# Designing an antibody Fv against a HicB-like antitoxin

The target is the HicB-like antitoxin of toxin-antitoxin system domain-containing protein from Chloroflexota.

Target sequence: MSKLVIPVEIEPLEEGGYLAACDAIQGCHAEGETVAEALENLEDVARILLELRREDGLPFPENLQPLEPGAVIKAQLVVTVAE

Starting Fv, with each chain numbered sequentially: VH: EVQLVESGGGLVQPGGSLRLSCAASGFTFSDFIMNWVRQAPGKGLEWVGEIFKRRGVVTTHYAESVKGRFTISRDDSKNSLYLQMNSLKTEDTAVYYCARGVPIYGRGGVYRGPFDPWGQGTTVTVSS VL: DIVMTQTPLSLSVTPGQPASISCKSSQSVQTSSGYNLLNWVLQKPGQSPQRLIYEASIRASGVPDRFSGSGSGTDFTLKISRVEAEDVGVYYCMQGYSRVTFGQGTKLEIK

Every structure here is predicted, and every binding outcome is computed from those structures rather than measured.

## The heavy-chain loops and their light-chain neighbours

Problem 1. What happens with heavy D31N, heavy Y105L and light S33N?

Solution. The modelled interaction gets weaker, so the starting design remains the baseline. Heavy Asn31 replaces a like-charge pairing with a hydrogen bond to target Glu51, but gives up the salt bridge to target Arg47. Light Asn33 still hydrogen-bonds to target Glu31 without packing against it or Leu19. Heavy Leu105 keeps the tyrosine's contacts, which makes the other replacements likelier causes.

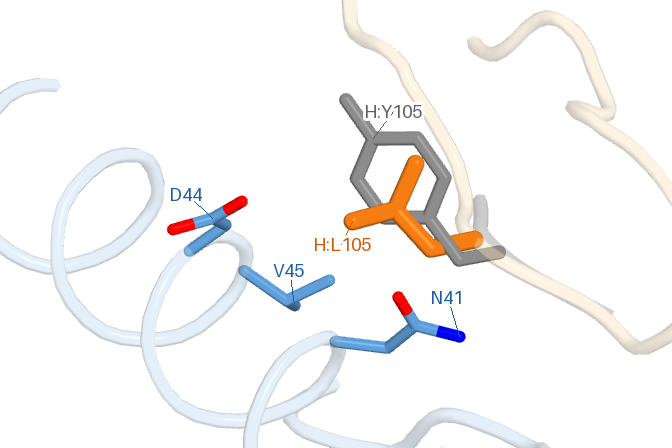
Heavy Y105L beside target Asn41, Asp44 and Val45, with the old side chain gray, the new one orange and target residues blue. Only one of the repeated predictions is pictured each time, with dashes for its possible hydrogen bonds; only those that persist from model to model count as bonds in the text.

Problem 2. How do heavy F27Y, heavy Y111F and light I58L fare?

Solution. Predicted affinity is about the same, and the baseline stays. Both heavy positions only graze the target to begin with, so adding or removing a hydroxyl probably matters little. Light Leu58 rests against target Gln26 as isoleucine does, and light Tyr54 gains a hydrogen bond to that glutamine.

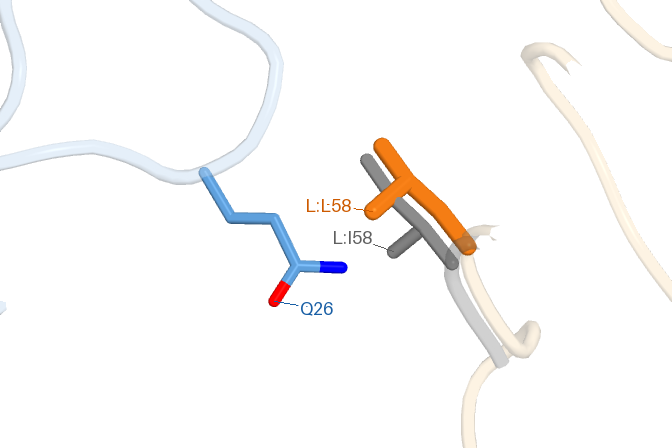
Light I58L beside target Gln26.

Problem 3. What follows from heavy D31S, Y105F and R107P?

Solution. The variant underperforms in silico and is set aside. Heavy Ser31 loses the salt bridge to target Arg47. Heavy Pro107, lacking both a charge and a backbone NH, loses arginine's salt bridge to target Glu33 and its backbone hydrogen bond to target Glu31. The backbone bond from heavy position 105 to target Glu31 also disappears, perhaps because proline reshapes the loop.

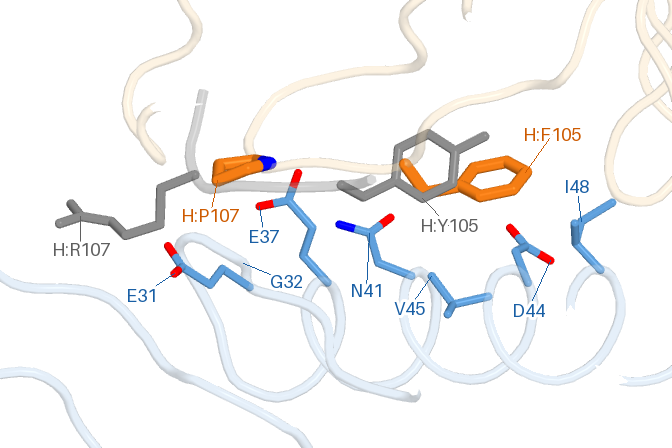
Heavy R107P and Y105F among target residues including Glu31, Glu37, Asn41 and Val45.

Problem 4. Do heavy D31H, heavy G106E and light S32H shift the prediction?

Solution. Predicted affinity is lower, so none is kept. Heavy His31 lies against target Arg47 without a salt bridge. Heavy Glu106 and light His32 both gain hydrogen bonds to target Glu31, but the new glutamate puts like charges together, and heavy Tyr105 loses its backbone bond there. The added contacts apparently fail to repay those costs.

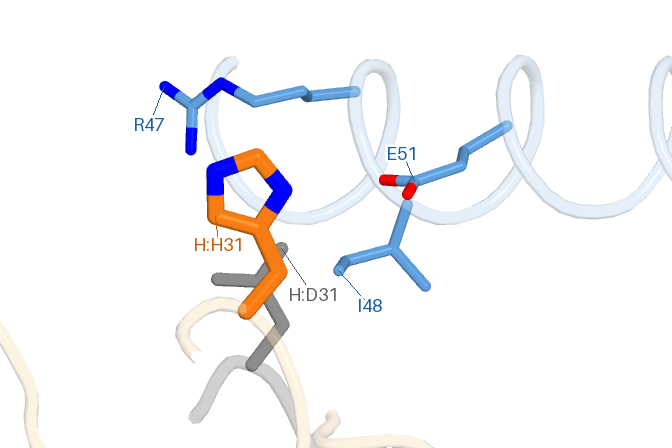
Heavy D31H with target Arg47, Ile48 and Glu51.

## CDR-H3 between the target's strand and helix

Problem 5. What does pairing heavy Y105L with heavy Y111E do?

Solution. The modelled interaction is essentially unchanged, and the starting design is still the baseline. Heavy Leu105 loses contact with target Asp44 but retains packing against Asn41 and Val45 and the backbone bond to Glu31. Heavy Glu111 makes no lasting contact. An aromatic ring at heavy position 105 seems dispensable in this setting.

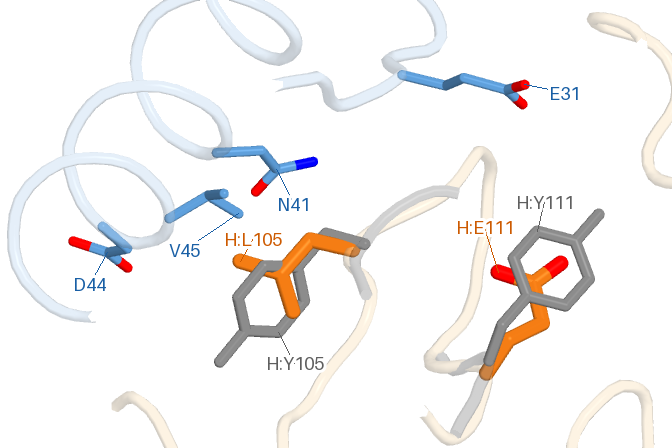
Heavy Y105L and Y111E with target Glu31, Asn41, Asp44 and Val45.

Problem 6. How does a design with heavy Y105F and light I58L compare?

Solution. It outperforms in silico and becomes the baseline. Heavy Phe105 preserves the backbone bond to target Glu31 and the packing against Asn41, Asp44 and Val45, so these contacts need no hydroxyl. Light Leu58 now only brushes target Gln26, while light Tyr54 gains a hydrogen bond to it. That bond also appears in round 2 without benefit, so the contacts leave the gain largely unexplained.

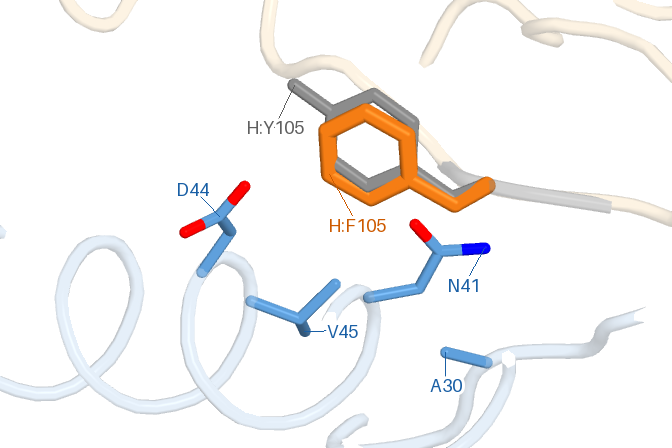
Heavy Y105F with target Ala30, Asn41, Asp44 and Val45.

Problem 7. What is the effect of heavy R107V with light T31L?

Solution. Predicted affinity is higher, and both replacements join the baseline. Heavy Val107 gives up arginine's contacts with target Gly16, Gly17, Gly32 and Glu33 but, unlike proline, keeps the backbone hydrogen bond to Glu31. This suggests that the backbone matters more here than the long charged side chain. Light Leu31, like threonine, merely grazes target Glu31, so no new contact accounts for the improvement.

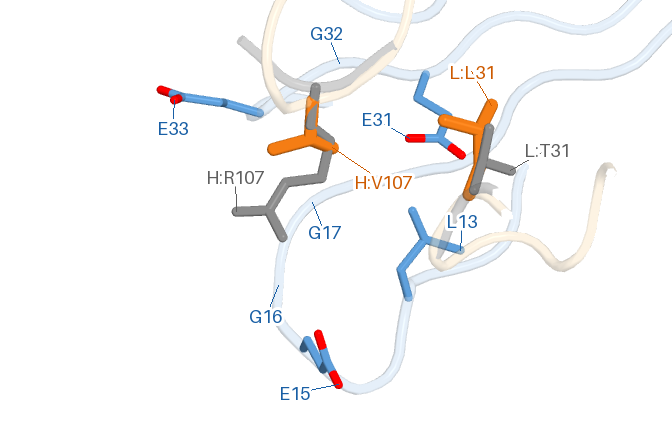
Heavy R107V and light T31L near target residues including Gly16, Gly17, Glu31 and Glu33.

## The salt bridges and the light-chain surface

Problem 8. Where do heavy R54Q, heavy R100V and light Y54H lead?

Solution. The variant is expected to be a much weaker binder and is dropped. In the baseline, heavy Arg54 bonds to target Asn41 and Asp44, heavy Arg100 pairs with target Glu55, and light Tyr54 bonds to target Gln26. The variant cannot be placed reliably on the target, so its contacts are unknown. Removing positive charges that face an acidic helix is a plausible cause.

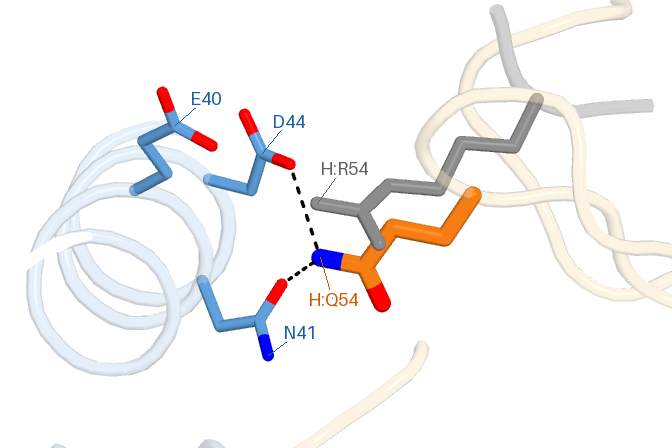
Heavy R54Q with target Glu40, Asn41 and Asp44.

Problem 9. What comes of light Y35N and R59H?

Solution. The modelled interaction gets far weaker, leaving the baseline in place. Light Tyr35 lies against target Leu19 and His29, whereas the small, polar asparagine scarcely reaches His29. Light Glu55 also loses its hold on that histidine. Light Arg59 has only a marginal contact with target Gln26 to lose, so the missing ring is the likelier explanation.

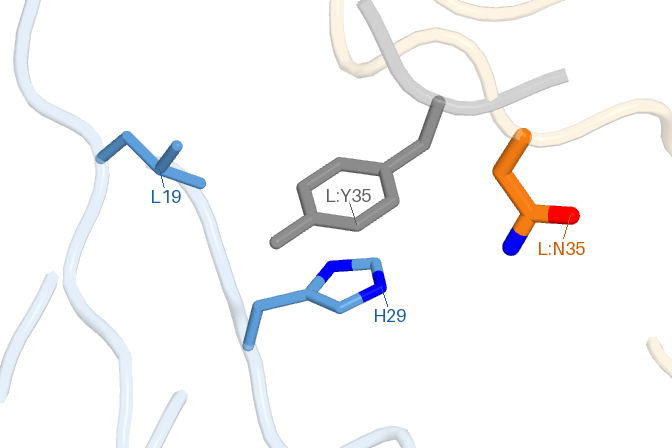
Light Y35N beside target Leu19 and His29.

Problem 10. How do heavy F32M, heavy V107Y and light Y35L perform together?

Solution. They underperform by a wide margin in silico and are discarded. Heavy Tyr107 adds packing against target Gly16 and Gly17, but heavy Met32 keeps target Ile48 while losing Leu52. Light Leu35 makes no stable contact, and the bond from light Glu55 to target His29 vanishes again. Hydrophobicity alone seems insufficient at light position 35.

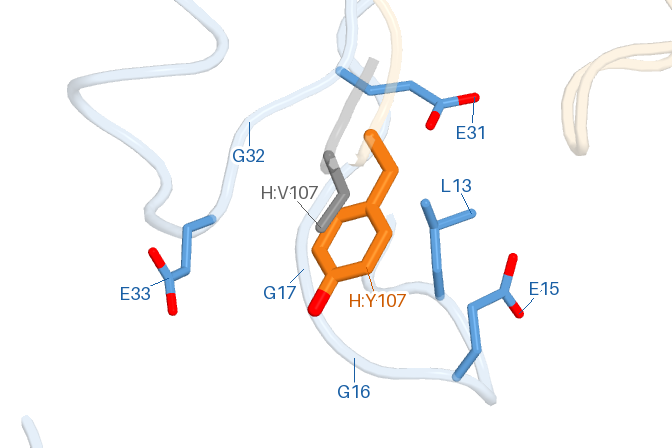
Heavy V107Y near target residues including Gly16, Gly17 and Glu31.

Problem 11. What happens with heavy D31N, F105L and V110P?

Solution. Predicted affinity is far lower, and the baseline holds. Heavy Asn31 again forfeits the salt bridge to target Arg47. Heavy Leu105 shifts from target Asn41 and Val45 to His29, Ala30 and Glu31, and heavy positions 105 and 107 both lose their backbone bonds. Leucine keeps its backbone bond in rounds 1 and 5, so heavy Pro110, though clear of the target, may be distorting the loop.

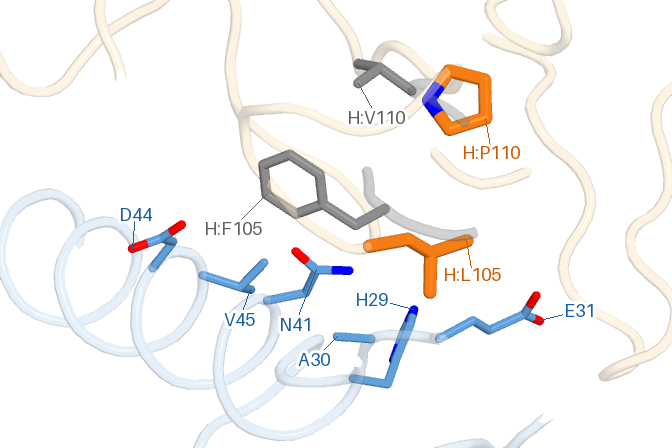
Heavy F105L and V110P with target residues including His29, Glu31, Asn41 and Val45.

Problem 12. Do heavy R55K and light Y35F alter the picture?

Solution. The variant roughly ties the baseline in silico and is not adopted. Heavy Lys55 keeps the salt bridge to target Glu40, though not the one to Asp44. Light Phe35 covers target Leu19 and His29 as tyrosine does. The positive charge and the aromatic ring appear to be the useful features.

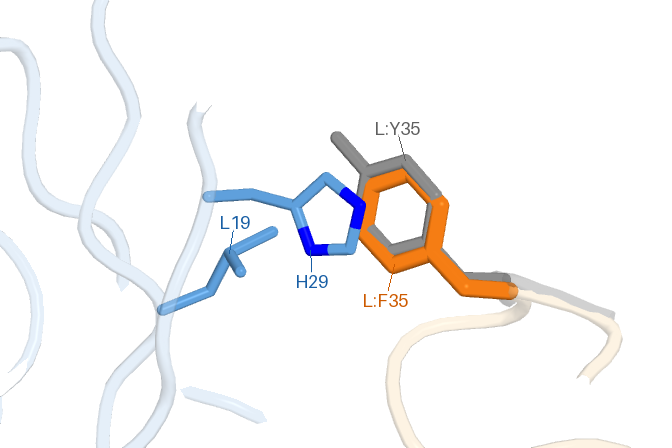
Light Y35F beside target Leu19 and His29.

## In and around CDR-H2 and CDR-H3

Problem 13. What if heavy F105Y and V107R restore the starting residues?

Solution. Predicted affinity hardly moves, so the baseline keeps heavy Phe105 and Val107. Both backbone bonds to target Glu31 persist, and heavy Arg107 regains contacts with target Gly16, Gly17 and Glu33 without a net benefit. This cautions against crediting rounds 6 and 7 to the heavy replacements alone, since the light-chain leucines may contribute.

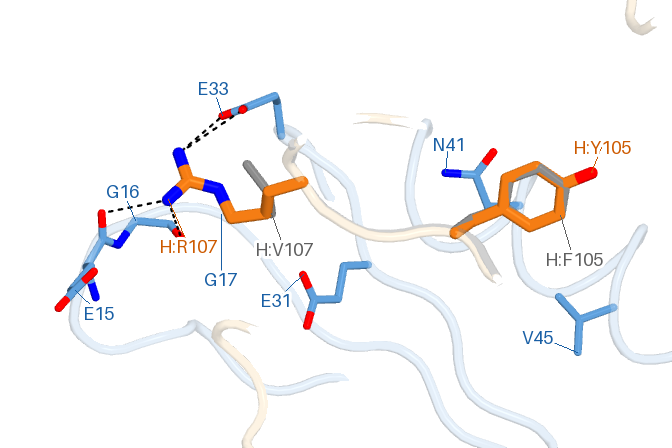
Heavy V107R and F105Y with target residues including Gly16, Glu31, Glu33 and Val45.

Problem 14. How does the design respond to heavy R55H and light L31N?

Solution. Its modelled interaction gets much weaker, and neither replacement is kept. Heavy His55, shorter and mostly uncharged, loses the salt bridges to target Glu40 and Asp44. Together with the lysine result, this suggests a need for charge and reach. Light position 31 still only skims target Glu31, but light Ser33 loses its packing there, so the light replacement may share the cost.

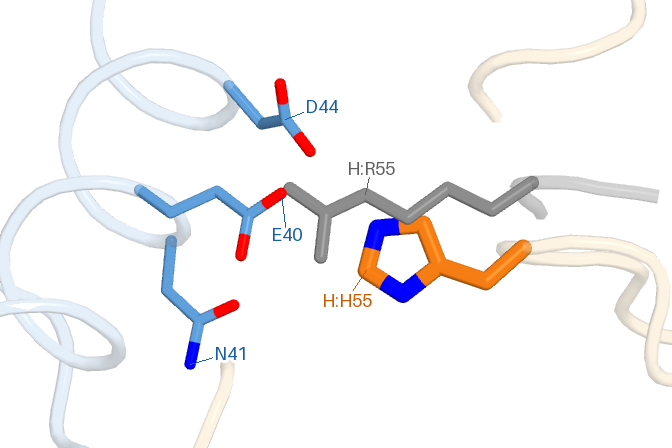
Heavy R55H with target Glu40, Asn41 and Asp44.

Problem 15. What results from heavy V58T, R112P and P114L?

Solution. This variant is expected to be a stronger binder and becomes the baseline. None of these positions holds a steady contact with the target, before or after. Elsewhere, light Leu58 packs against target Gln26, light Arg59 forms a backbone hydrogen bond to it, and light Ser61 bonds to target Asp56, while light Ser33 loses a backbone bond to target Glu31. An indirect change in loop shape or chain pairing is possible, but no single replacement can be credited.

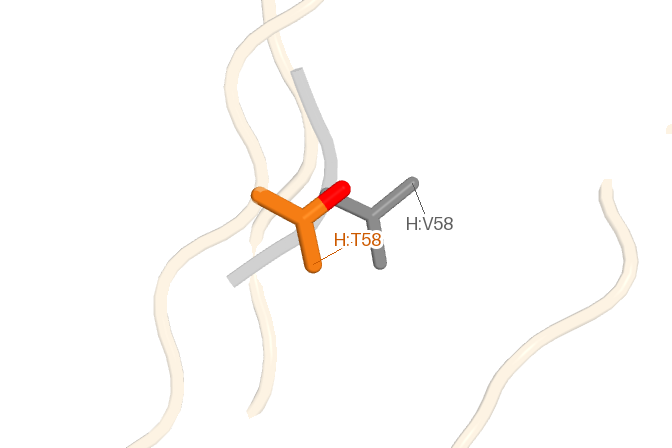
Heavy V58T, with no target residue near enough to draw.

## What this target wants from a binder

The best design overall comes from round 15 and carries heavy V58T, Y105F, R107V, R112P and P114L with light T31L and I58L. Its interface is confidently modelled, and its predicted affinity is far higher than the starting design's.

Final Fv: VH: EVQLVESGGGLVQPGGSLRLSCAASGFTFSDFIMNWVRQAPGKGLEWVGEIFKRRGVTTTHYAESVKGRFTISRDDSKNSLYLQMNSLKTEDTAVYYCARGVPIFGVGGVYPGLFDPWGQGTTVTVSS VL: DIVMTQTPLSLSVTPGQPASISCKSSQSVQLSSGYNLLNWVLQKPGQSPQRLIYEASLRASGVPDRFSGSGSGTDFTLKISRVEAEDVGVYYCMQGYSRVTFGQGTKLEIK

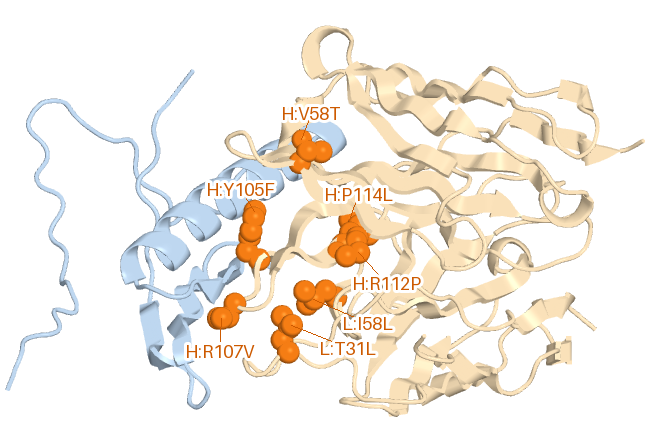
The final complex, with the target pale blue, the binder pale orange and side chains that differ from the start as orange spheres.

The predictions favor a CDR-H3 whose backbone bonds to target Glu31 from heavy positions 105 and 107. Phenylalanine or tyrosine suits heavy 105, against target Asn41 and Val45, while leucine is less dependable. Valine or arginine serves at heavy 107.

Along the target helix, they favor complementary charges: heavy Arg54 for Asp44, arginine or lysine at heavy 55 for Glu40, heavy Arg100 for Glu55, and heavy Asp31 for Arg47. They also favor aromatic rings at heavy 32, against target Ile48 and Leu52, and at light 35, against target Leu19 and His29. Light-chain hydrogen bonds to target Gln26, His29, Glu31 and Asp56 complete the interface.

The changes to avoid are neutralizing those charges, removing the ring at light 35, placing an acid at heavy 106, and putting proline at heavy 107 or 110. Because every round combines replacements, each of these preferences remains an inference.